# Designing a minibinder for USE1

The target is vesicle transport protein USE1 from Obtectomera, or possibly one domain of it.

Target sequence: MAVEGPERPKPLPVAKKSRMEMNVRLLLNKCELMAKQEPIDNNCRLEQYVETLTEMIAELKTSKDKPPKEQLAEYIKRASFLKGVVQTASLNTPSEKVCIIFP

Starting binder: GEIEKELEELFKELLRSDPKNMRRLIFIALQKFSPSKEGVRALLKAAKELERELEKRKEEKAVLYVQILIDLVEEKLEIYEEEEEEEE

Co-folded model of the target and the binder:
Amino acid sequence: MAVEGPERPKPLPVAKKSRMEMNVRLLLNKCELMAKQEPIDNNCRLEQYVETLTEMIAELKTSKDKPPKEQLAEYIKRASFLKGVVQTASLNTPSEKVCIIFP
Amino acid sequence: GEIEKELEELFKELLRSDPKNMRRLIFIALQKFSPSKEGVRALLKAAKELERELEKRKEEKAVLYVQILIDLVEEKLEIYEEEEEEEE
């Protein structure tokens, strides 16, 4: 017997989110967690994650499964905040924190 | 199976890719193999092996991209594993 108790009325996704949108949401959560955990020490890693996130959002904007405008605007706003976090951490750290050199 | 063959071919391409293509290839892997529980498990195993190989080769940028893939795949696997517990 599944005794989870009464089903919580959690926000049931009325329209299923695409795999691409779910990946954006997951990466957003990871980036935000990393930003809370001492951005100075993780700036190189966070920068790569935020660049990847930005590219995923750009792909999502042109996708057949594009989310509603309001949801997409939220993703863009969160990603812009993270870009600001990365840029601010770079300013507070000497420019030797360039951890990835283009080969 | 067929999933493993596709992953091997993707692996070979990732190992030969320059850094500019690594992020795109990671996106392709995630989109292509994440729809099924079996695909997610195979992808996680293959991604961890690739991470170790890239670390041995000292390909630090490529390791970061693979770590992003691993993070996303682990989250997806947790969802599938919750569903498996309910089948018991």
């Amino acid at each position: 017997m599944a005794v989870e108790g009464p089903e919580r009325p959690k926000p049931l996704p009325v329209a299923k989110k695409s795999r691409m949108e779910m990946n954006v949401r997951l990466l957003l959560n990871k980036c935000e967690l990393m930003a809370k955990q001492e951005p100075i020490d993780n700036n190189c890693r966070l920068e790569q994650y935020v660049e990847t996130l930005t590219e995923m959002i750009a792909e999502l904007k042109t996708s057949k499964d594009k989310p509603p405008k309001e949801q997409l605007a939220e993703y863009i706003k969160r990603a812009s905040f993270l870009k600001g976090v990365v840029q601010t951490a770079s300013l507070n750290t000497p420019s030797e924190k360039v951890c990835i050199i283009f080969p | 199976g067929e999933i493993e063959k596709e992953l091997e071919e993707l692996f070979k391409e990732l190992l030969r890719s320059d850094p500019k293509n690594m992020r795109r290839l990671i996106f392709i892997a995630l989109q292509k193999f994440s729809p099924s529980k079996e695909g997610v498990r195979a992808l996680l195993k293959a991604a961890k092996e690739l991470e170790r190989e890239l670390e041995k080769r000292k390909e630090e940028k490529a390791v970061l991209y693979v770590q992003i893939l691993i993070d996303l795949v682990e989250e997806k696997l947790e969802i599938y594993e919750e569903e498996e517990e309910e089948e018991e």

Every structure and outcome here is a computed prediction, not a laboratory measurement.

## Variant 1

Q: Does mutating the binder's Gln31 to Asn and Gln67 to Trp weaken predicted binding?

A: No, it strengthens it greatly, and this becomes the working design. Gln67, in helix 4, hydrogen-bonded to target Arg45; the broad tryptophan ring lies against Arg45 and Ile101 and adds a backbone hydrogen bond with Tyr49. Asn31, in helix 2, trades glutamine's bond to target Arg19 for one to Asn23. Binder Glu55, Lys58 and Glu60 also reach target Ile101 or Phe102. Covering this greasy patch probably helps, though neither mutation is tested alone.

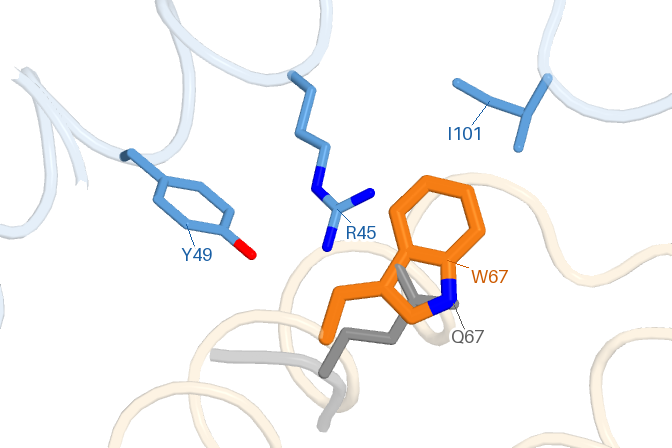
Gln67 to Trp beside target Arg45, Tyr49 and Ile101, with the old side chain gray, the new one orange and target residues blue. Each close-up shows one of several predicted models, with close polar atoms joined by dashes; the description keeps to bonds found in a majority of the models.

## Variant 2

Q: With Asp71 to Ser and Glu75 to Gln, is the binder predicted to bind more tightly than the working design?

A: No, about as tightly, so neither is kept. Ser71 loses aspartate's salt bridges to target Lys30 and Arg45 but still hydrogen-bonds to Tyr49. Gln75 stays against target Leu26 and adds a bond to its backbone. Either the salt bridges matter little or the changes offset each other.

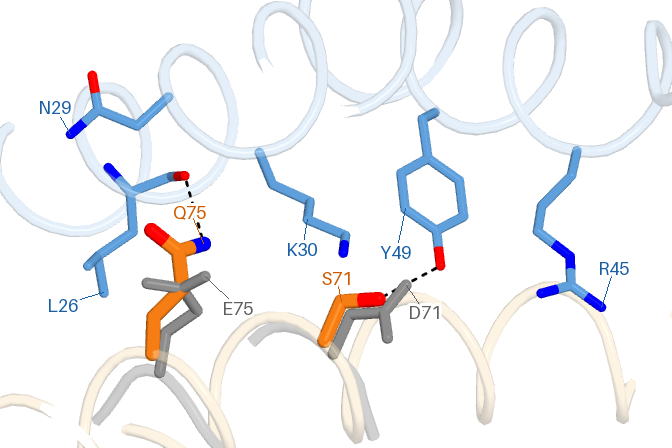
Asp71 to Ser and Glu75 to Gln near target Leu26, Lys30, Arg45 and Tyr49.

## Variant 3

Q: How does Asn31 to Ile with Asp71 to Met stack up on predicted binding?

A: Far behind the working design, which stays. The variant has no reliable modelled placement, so its contacts cannot be read. Both mutations replace short polar groups with hydrophobic ones, plausibly leaving target Asn23, Lys30, Arg45 and Tyr49 without polar partners.

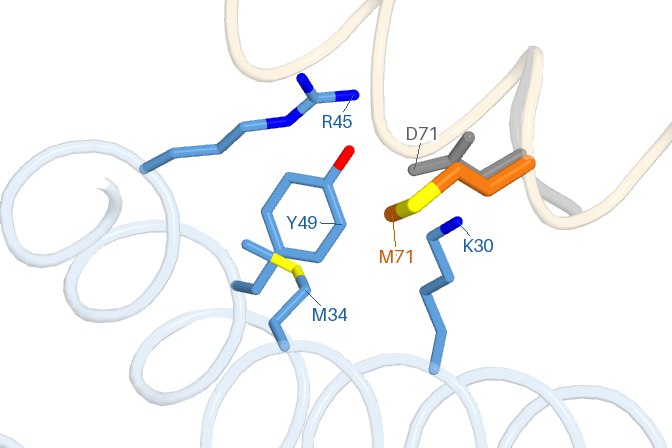
Asp71 to Met, overlaid on the earlier design's pose, near target Lys30, Arg45 and Tyr49.

## Variant 4

Q: Does Tyr65 to His give a tighter modelled hold on the target?

A: Seemingly not; the grip stays similar, and the mutation is set aside. The binder's tyrosine rested on target Gln48 and hydrogen-bonded to it, whereas the smaller histidine only grazes it. That bond appears dispensable.

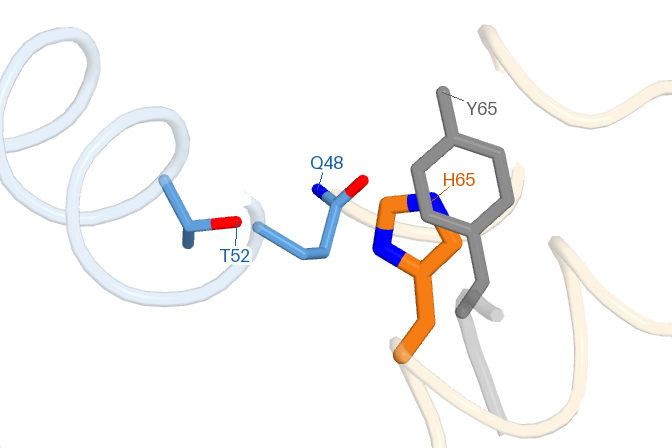
Tyr65 to His near target Gln48 and Thr52.

## Variant 5

Q: Should I prioritize Glu75 to Trp when choosing binders to make?

A: No, predicted binding falls, so Glu75 stays. Tryptophan keeps the contact with target Leu26 and adds Asn29, so lost contacts do not explain the drop. Since glutamine was tolerated, this spot may prefer a smaller polar side chain.

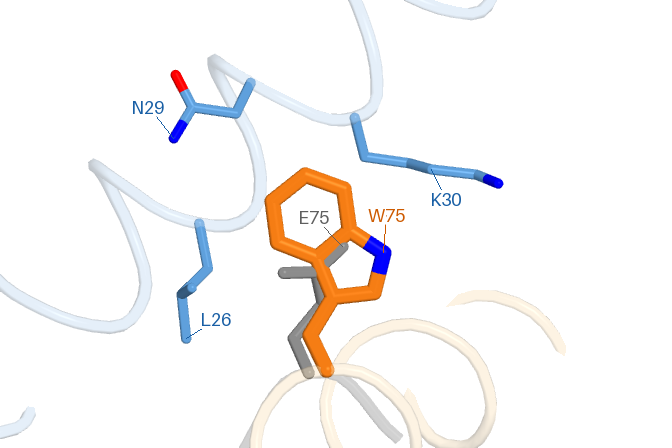
Glu75 to Trp near target Leu26, Asn29 and Lys30.

## Variant 6

Q: Do Asn31 to Ala, Glu55 to Gln, Trp67 to Tyr and Leu72 to Phe make a stronger predicted binder?

A: No, a much weaker one, and all are dropped. Ala31 cannot make asparagine's hydrogen bond to target Asn23. Tyr67 keeps target Arg45 and Tyr49 but misses Ile101, as binder Leu64 now does, while binder Gln55 and Lys58 leave Phe102. Phe72 adds target Asn23 to its Leu26 and Leu27 contacts. Retreat from the hydrophobic patch may contribute, but no single mutation can be blamed.

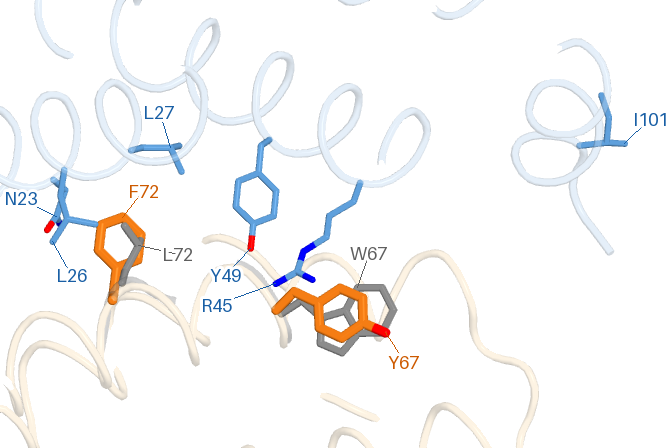
Leu72 to Phe and Trp67 to Tyr near target Leu26, Leu27, Arg45 and Ile101.

## Variant 7

Q: Would Leu54 to Phe, Glu55 to Asp, Glu59 to Asp and Lys76 to Gly weaken predicted binding?

A: Yes, so the working design stands. Binder positions 54, 55 and 59, in helix 3 and the following loop, lose their mostly light contact with target Phe102. Glycine, lacking a side chain, gives up lysine's hydrogen bond to target Asn23 and most contact with Leu26. The binder shifts toward target Arg19, and these new contacts apparently fail to compensate.

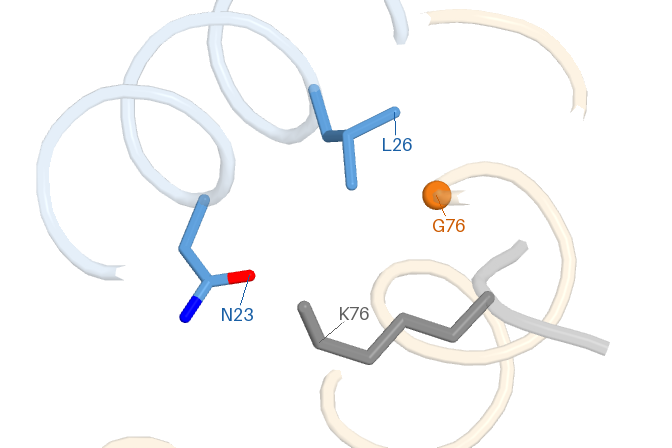
Lys76 to Gly near target Asn23 and Leu26.

## Variant 8

Q: With Lys58 to Tyr and Asp71 to Glu, is binding expected to be tighter?

A: No, far less tight, and both are discarded. Tyr58 touches target Phe102, as lysine did. Glu71 keeps the salt bridge to target Lys30 but loses Arg45 and Tyr49, and binder Trp67 and Ile68 also lose backbone hydrogen bonds with Tyr49. The results with serine, methionine and glutamate suggest that position 71 needs a short side chain, although each came with another mutation.

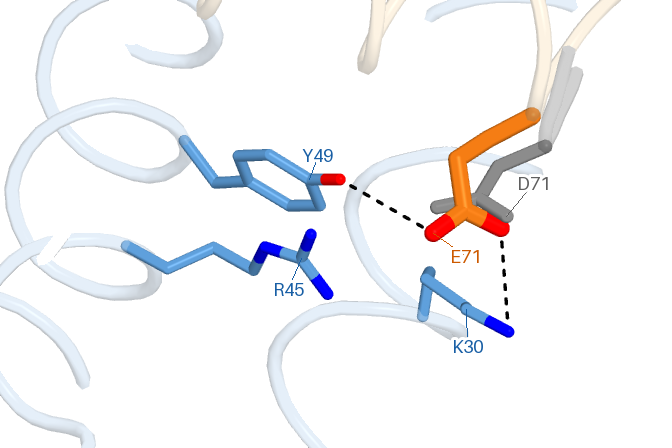
Asp71 to Glu near target Lys30, Arg45 and Tyr49.

## Variant 9

Q: How does the combination of Pro35 to Gly, Glu60 to Thr, Leu64 to Tyr and Ile68 to Val compare on predicted binding?

A: It falls behind the working design and is not kept. Tyr64 extends leucine's contacts to target Cys44 and Cys99, while Val68 gains Leu27 but loses a backbone hydrogen bond with Tyr49. Gly35, like proline, just brushes target Arg19. Binder Thr60, Lys58 and Val63 all leave target Phe102, and Asn31 loses its bond to Asn23, which may outweigh the gains.

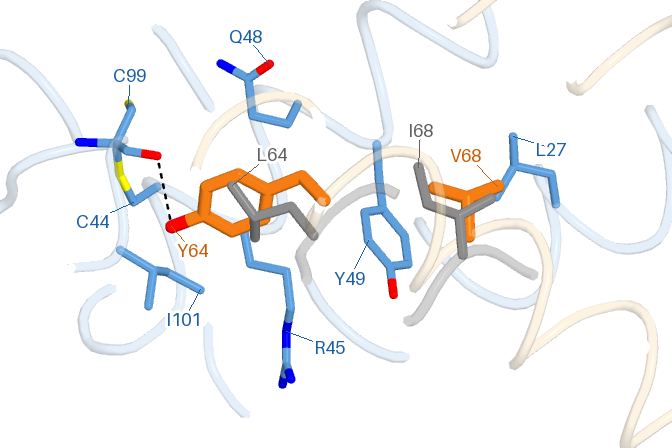
Leu64 to Tyr and Ile68 to Val near target Leu27, Cys44, Tyr49 and Cys99.

## Variant 10

Q: Does Lys76 to Trp tighten the modelled grip?

A: Seemingly yes, and this becomes the working design. Tryptophan, in helix 4, retains lysine's contact with target Leu26 and a hydrogen bond to Asn23, while also covering Arg19 and Met22. Its large ring carries a hydrogen-bond donor, so it probably buries more surface without sacrificing the polar link.

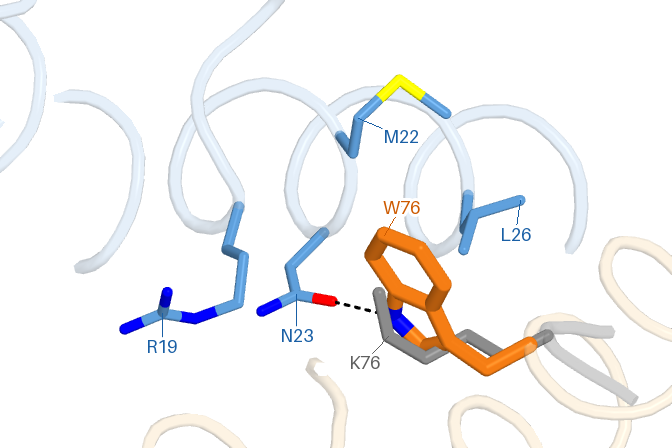
Lys76 to Trp near target Arg19, Met22, Asn23 and Leu26.

## Variant 11

Q: Should I prioritize Phe27 to Pro together with Lys61 to Arg?

A: No, predicted binding drops, so neither is adopted. Binder Phe27 lay against target Thr52 and Met56; proline only skims Glu59 and may distort helix 2. Arg61 loses lysine's hydrogen bond to target Gln48, and binder Arg23 leaves Thr52. Any of these could contribute.

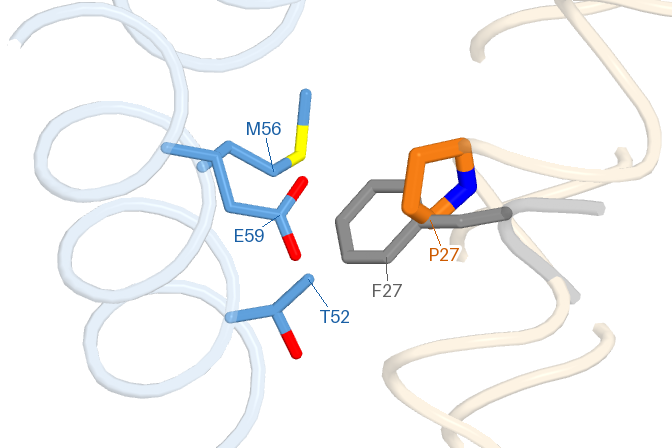
Phe27 to Pro near target Thr52, Met56 and Glu59.

## Variant 12

Q: Do Ser34 to Thr, Pro35 to Gly, Leu54 to Thr and Tyr65 to Leu make a stronger predicted binder?

A: Yes, and all four enter the working design. Leu65 rests on target Gln48 without tyrosine's hydrogen bond. Loop residues Thr34 and Gly35 sit only lightly against target Arg19, and Thr54 loses a faint contact with Phe102. These local changes do not explain the gain. The binder may settle better overall, since its Arg23 now hydrogen-bonds to target Thr52 and its Phe27 reaches target Glu59.

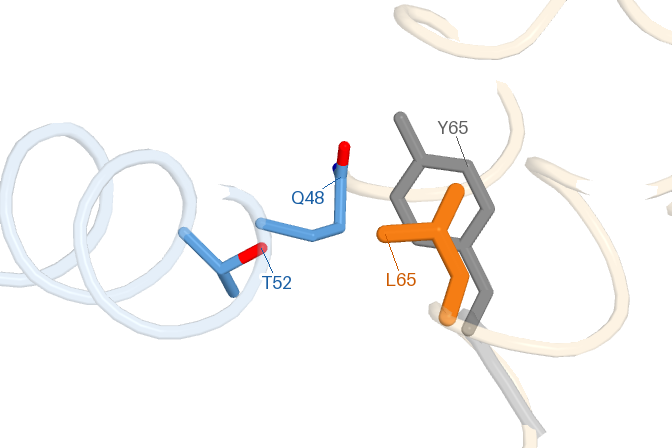
Tyr65 to Leu near target Gln48 and Thr52.

## Variant 13

Q: Would Arg23 to Asn, Lys58 to Arg, Glu60 to Ala and Glu75 to Asp weaken predicted binding?

A: No, it is about equivalent, and the working design is unchanged. At binder position 23, salt bridges to target Glu51 and Glu55 give way to hydrogen bonds with Thr52 and Glu55, while binder Lys61 picks up Glu51. Asp75 takes over the bridge to target Lys30 from Asp71. Arg58 keeps target Phe102, and Ala60 retains only Ile101. Neighbouring charges seem able to stand in for one another.

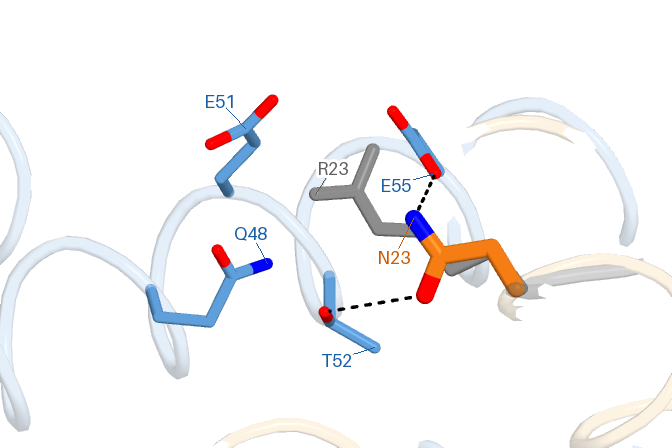
Arg23 to Asn near target Glu51, Thr52 and Glu55.

## Variant 14

Q: With Ile3 to Val and Ile68 to Val, is predicted binding tighter?

A: No, about the same, so both isoleucines stay. Binder position 3 lies off the interface. Val68, one carbon smaller, loses target Gln48 and Thr52 but keeps Leu27 and Tyr49, perhaps the contacts that matter most. Valine here is therefore unlikely to explain variant 9 alone.

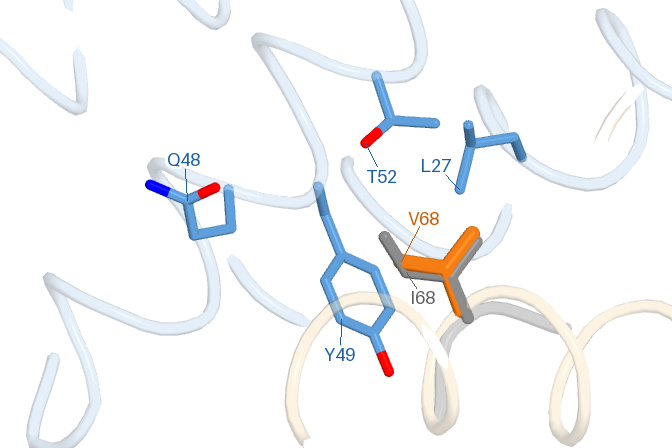
Ile68 to Val near target Leu27, Gln48, Tyr49 and Thr52.

## Variant 15

Q: How does Phe27 to Trp with Glu87 to Asn stack up on predicted binding?

A: Roughly level with the working design, which is retained. The larger ring keeps target Met56 and Glu59 but exchanges Thr52 and Glu55 for Met20, Asn23 and Val24, apparently an even trade. Binder position 87 makes no lasting target contact either way.

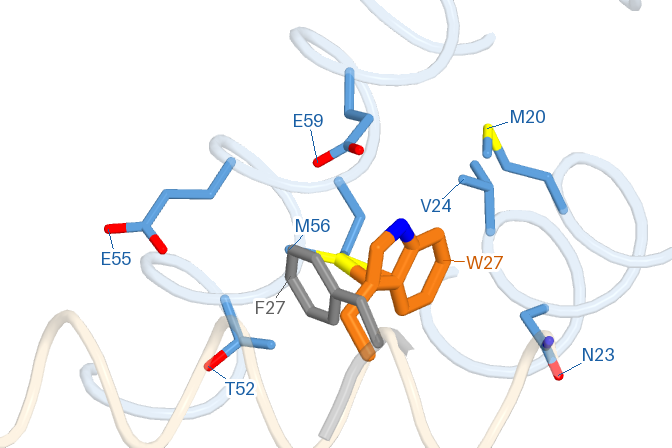
Phe27 to Trp near target Met20, Val24, Thr52 and Met56.

## Variant 16

Q: Do Leu30 to Ala and Glu87 to Ala tighten the modelled hold?

A: Seemingly not; the grip is similar, and neither is carried forward. Leucine's packing against target Asn23 gives way to a backbone hydrogen bond, and binder Phe27 moves from target Thr52 and Glu55 toward Met20. Position 87 remains off the interface. Bulk at position 30 seems optional.

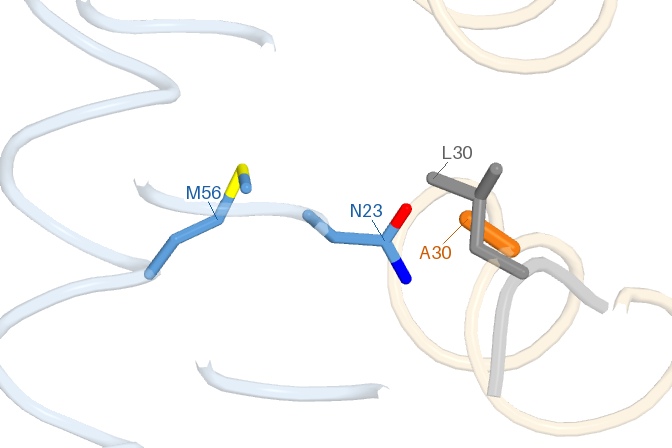
Leu30 to Ala near target Asn23 and Met56.

## Variant 17

Q: Should I prioritize Val66 to Ile?

A: There is no particular reason to; predicted binding is essentially unchanged, and Val66 stays. Although this position is in the binder's helix 4, neither side chain steadily touches the target.

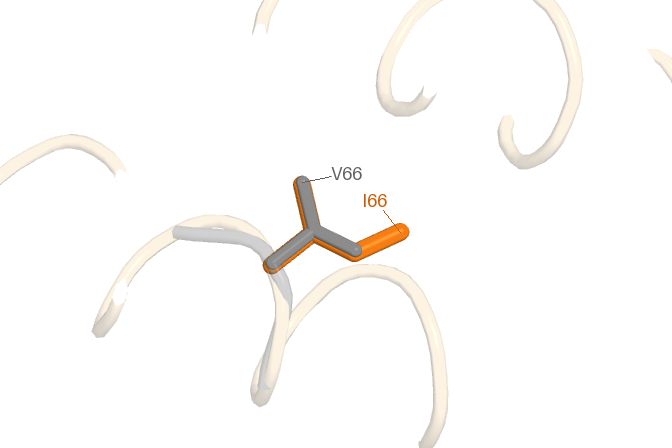
Val66 to Ile, with no target residue close enough to draw.

## The final design

The best design is variant 12, which also carries the mutations of variants 1 and 10. It has a confidently modelled interface and is predicted to bind far better than the start.

Final binder: GEIEKELEELFKELLRSDPKNMRRLIFIALNKFTGSKEGVRALLKAAKELERETEKRKEEKAVLLVWILIDLVEEWLEIYEEEEEEEE

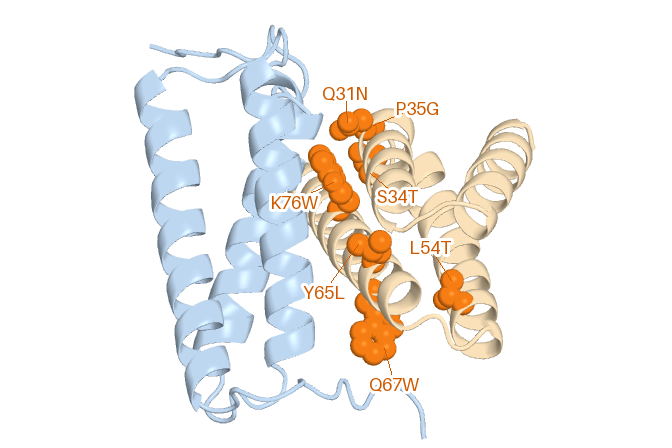
The final complex, with the target pale blue, the binder pale orange and side chains that differ from the start as orange spheres.

## What this target wants

The predictions favor an interface carried by binder helices 4 and 2. Trp76, against target Arg19, Met22, Asn23 and Leu26, has the clearest individual support. Trp67 and Leu64 cover target Arg45 and Ile101, with binder positions 55, 58, 60 and 63 around Phe102. Aliphatic side chains at 68 and 72 suit target Leu27 and its surroundings. Position 71 seems to want a short polar residue facing target Tyr49, position 31 a hydrogen-bond partner for Asn23, and position 27 an aromatic ring over Met56.

The predictions disfavor tryptophan at 75. Less certainly, because these came in combinations, they argue against longer side chains at 71, nonpolar ones at 31, proline at 27, glycine at 76 and changes that uncover target Ile101 or Phe102.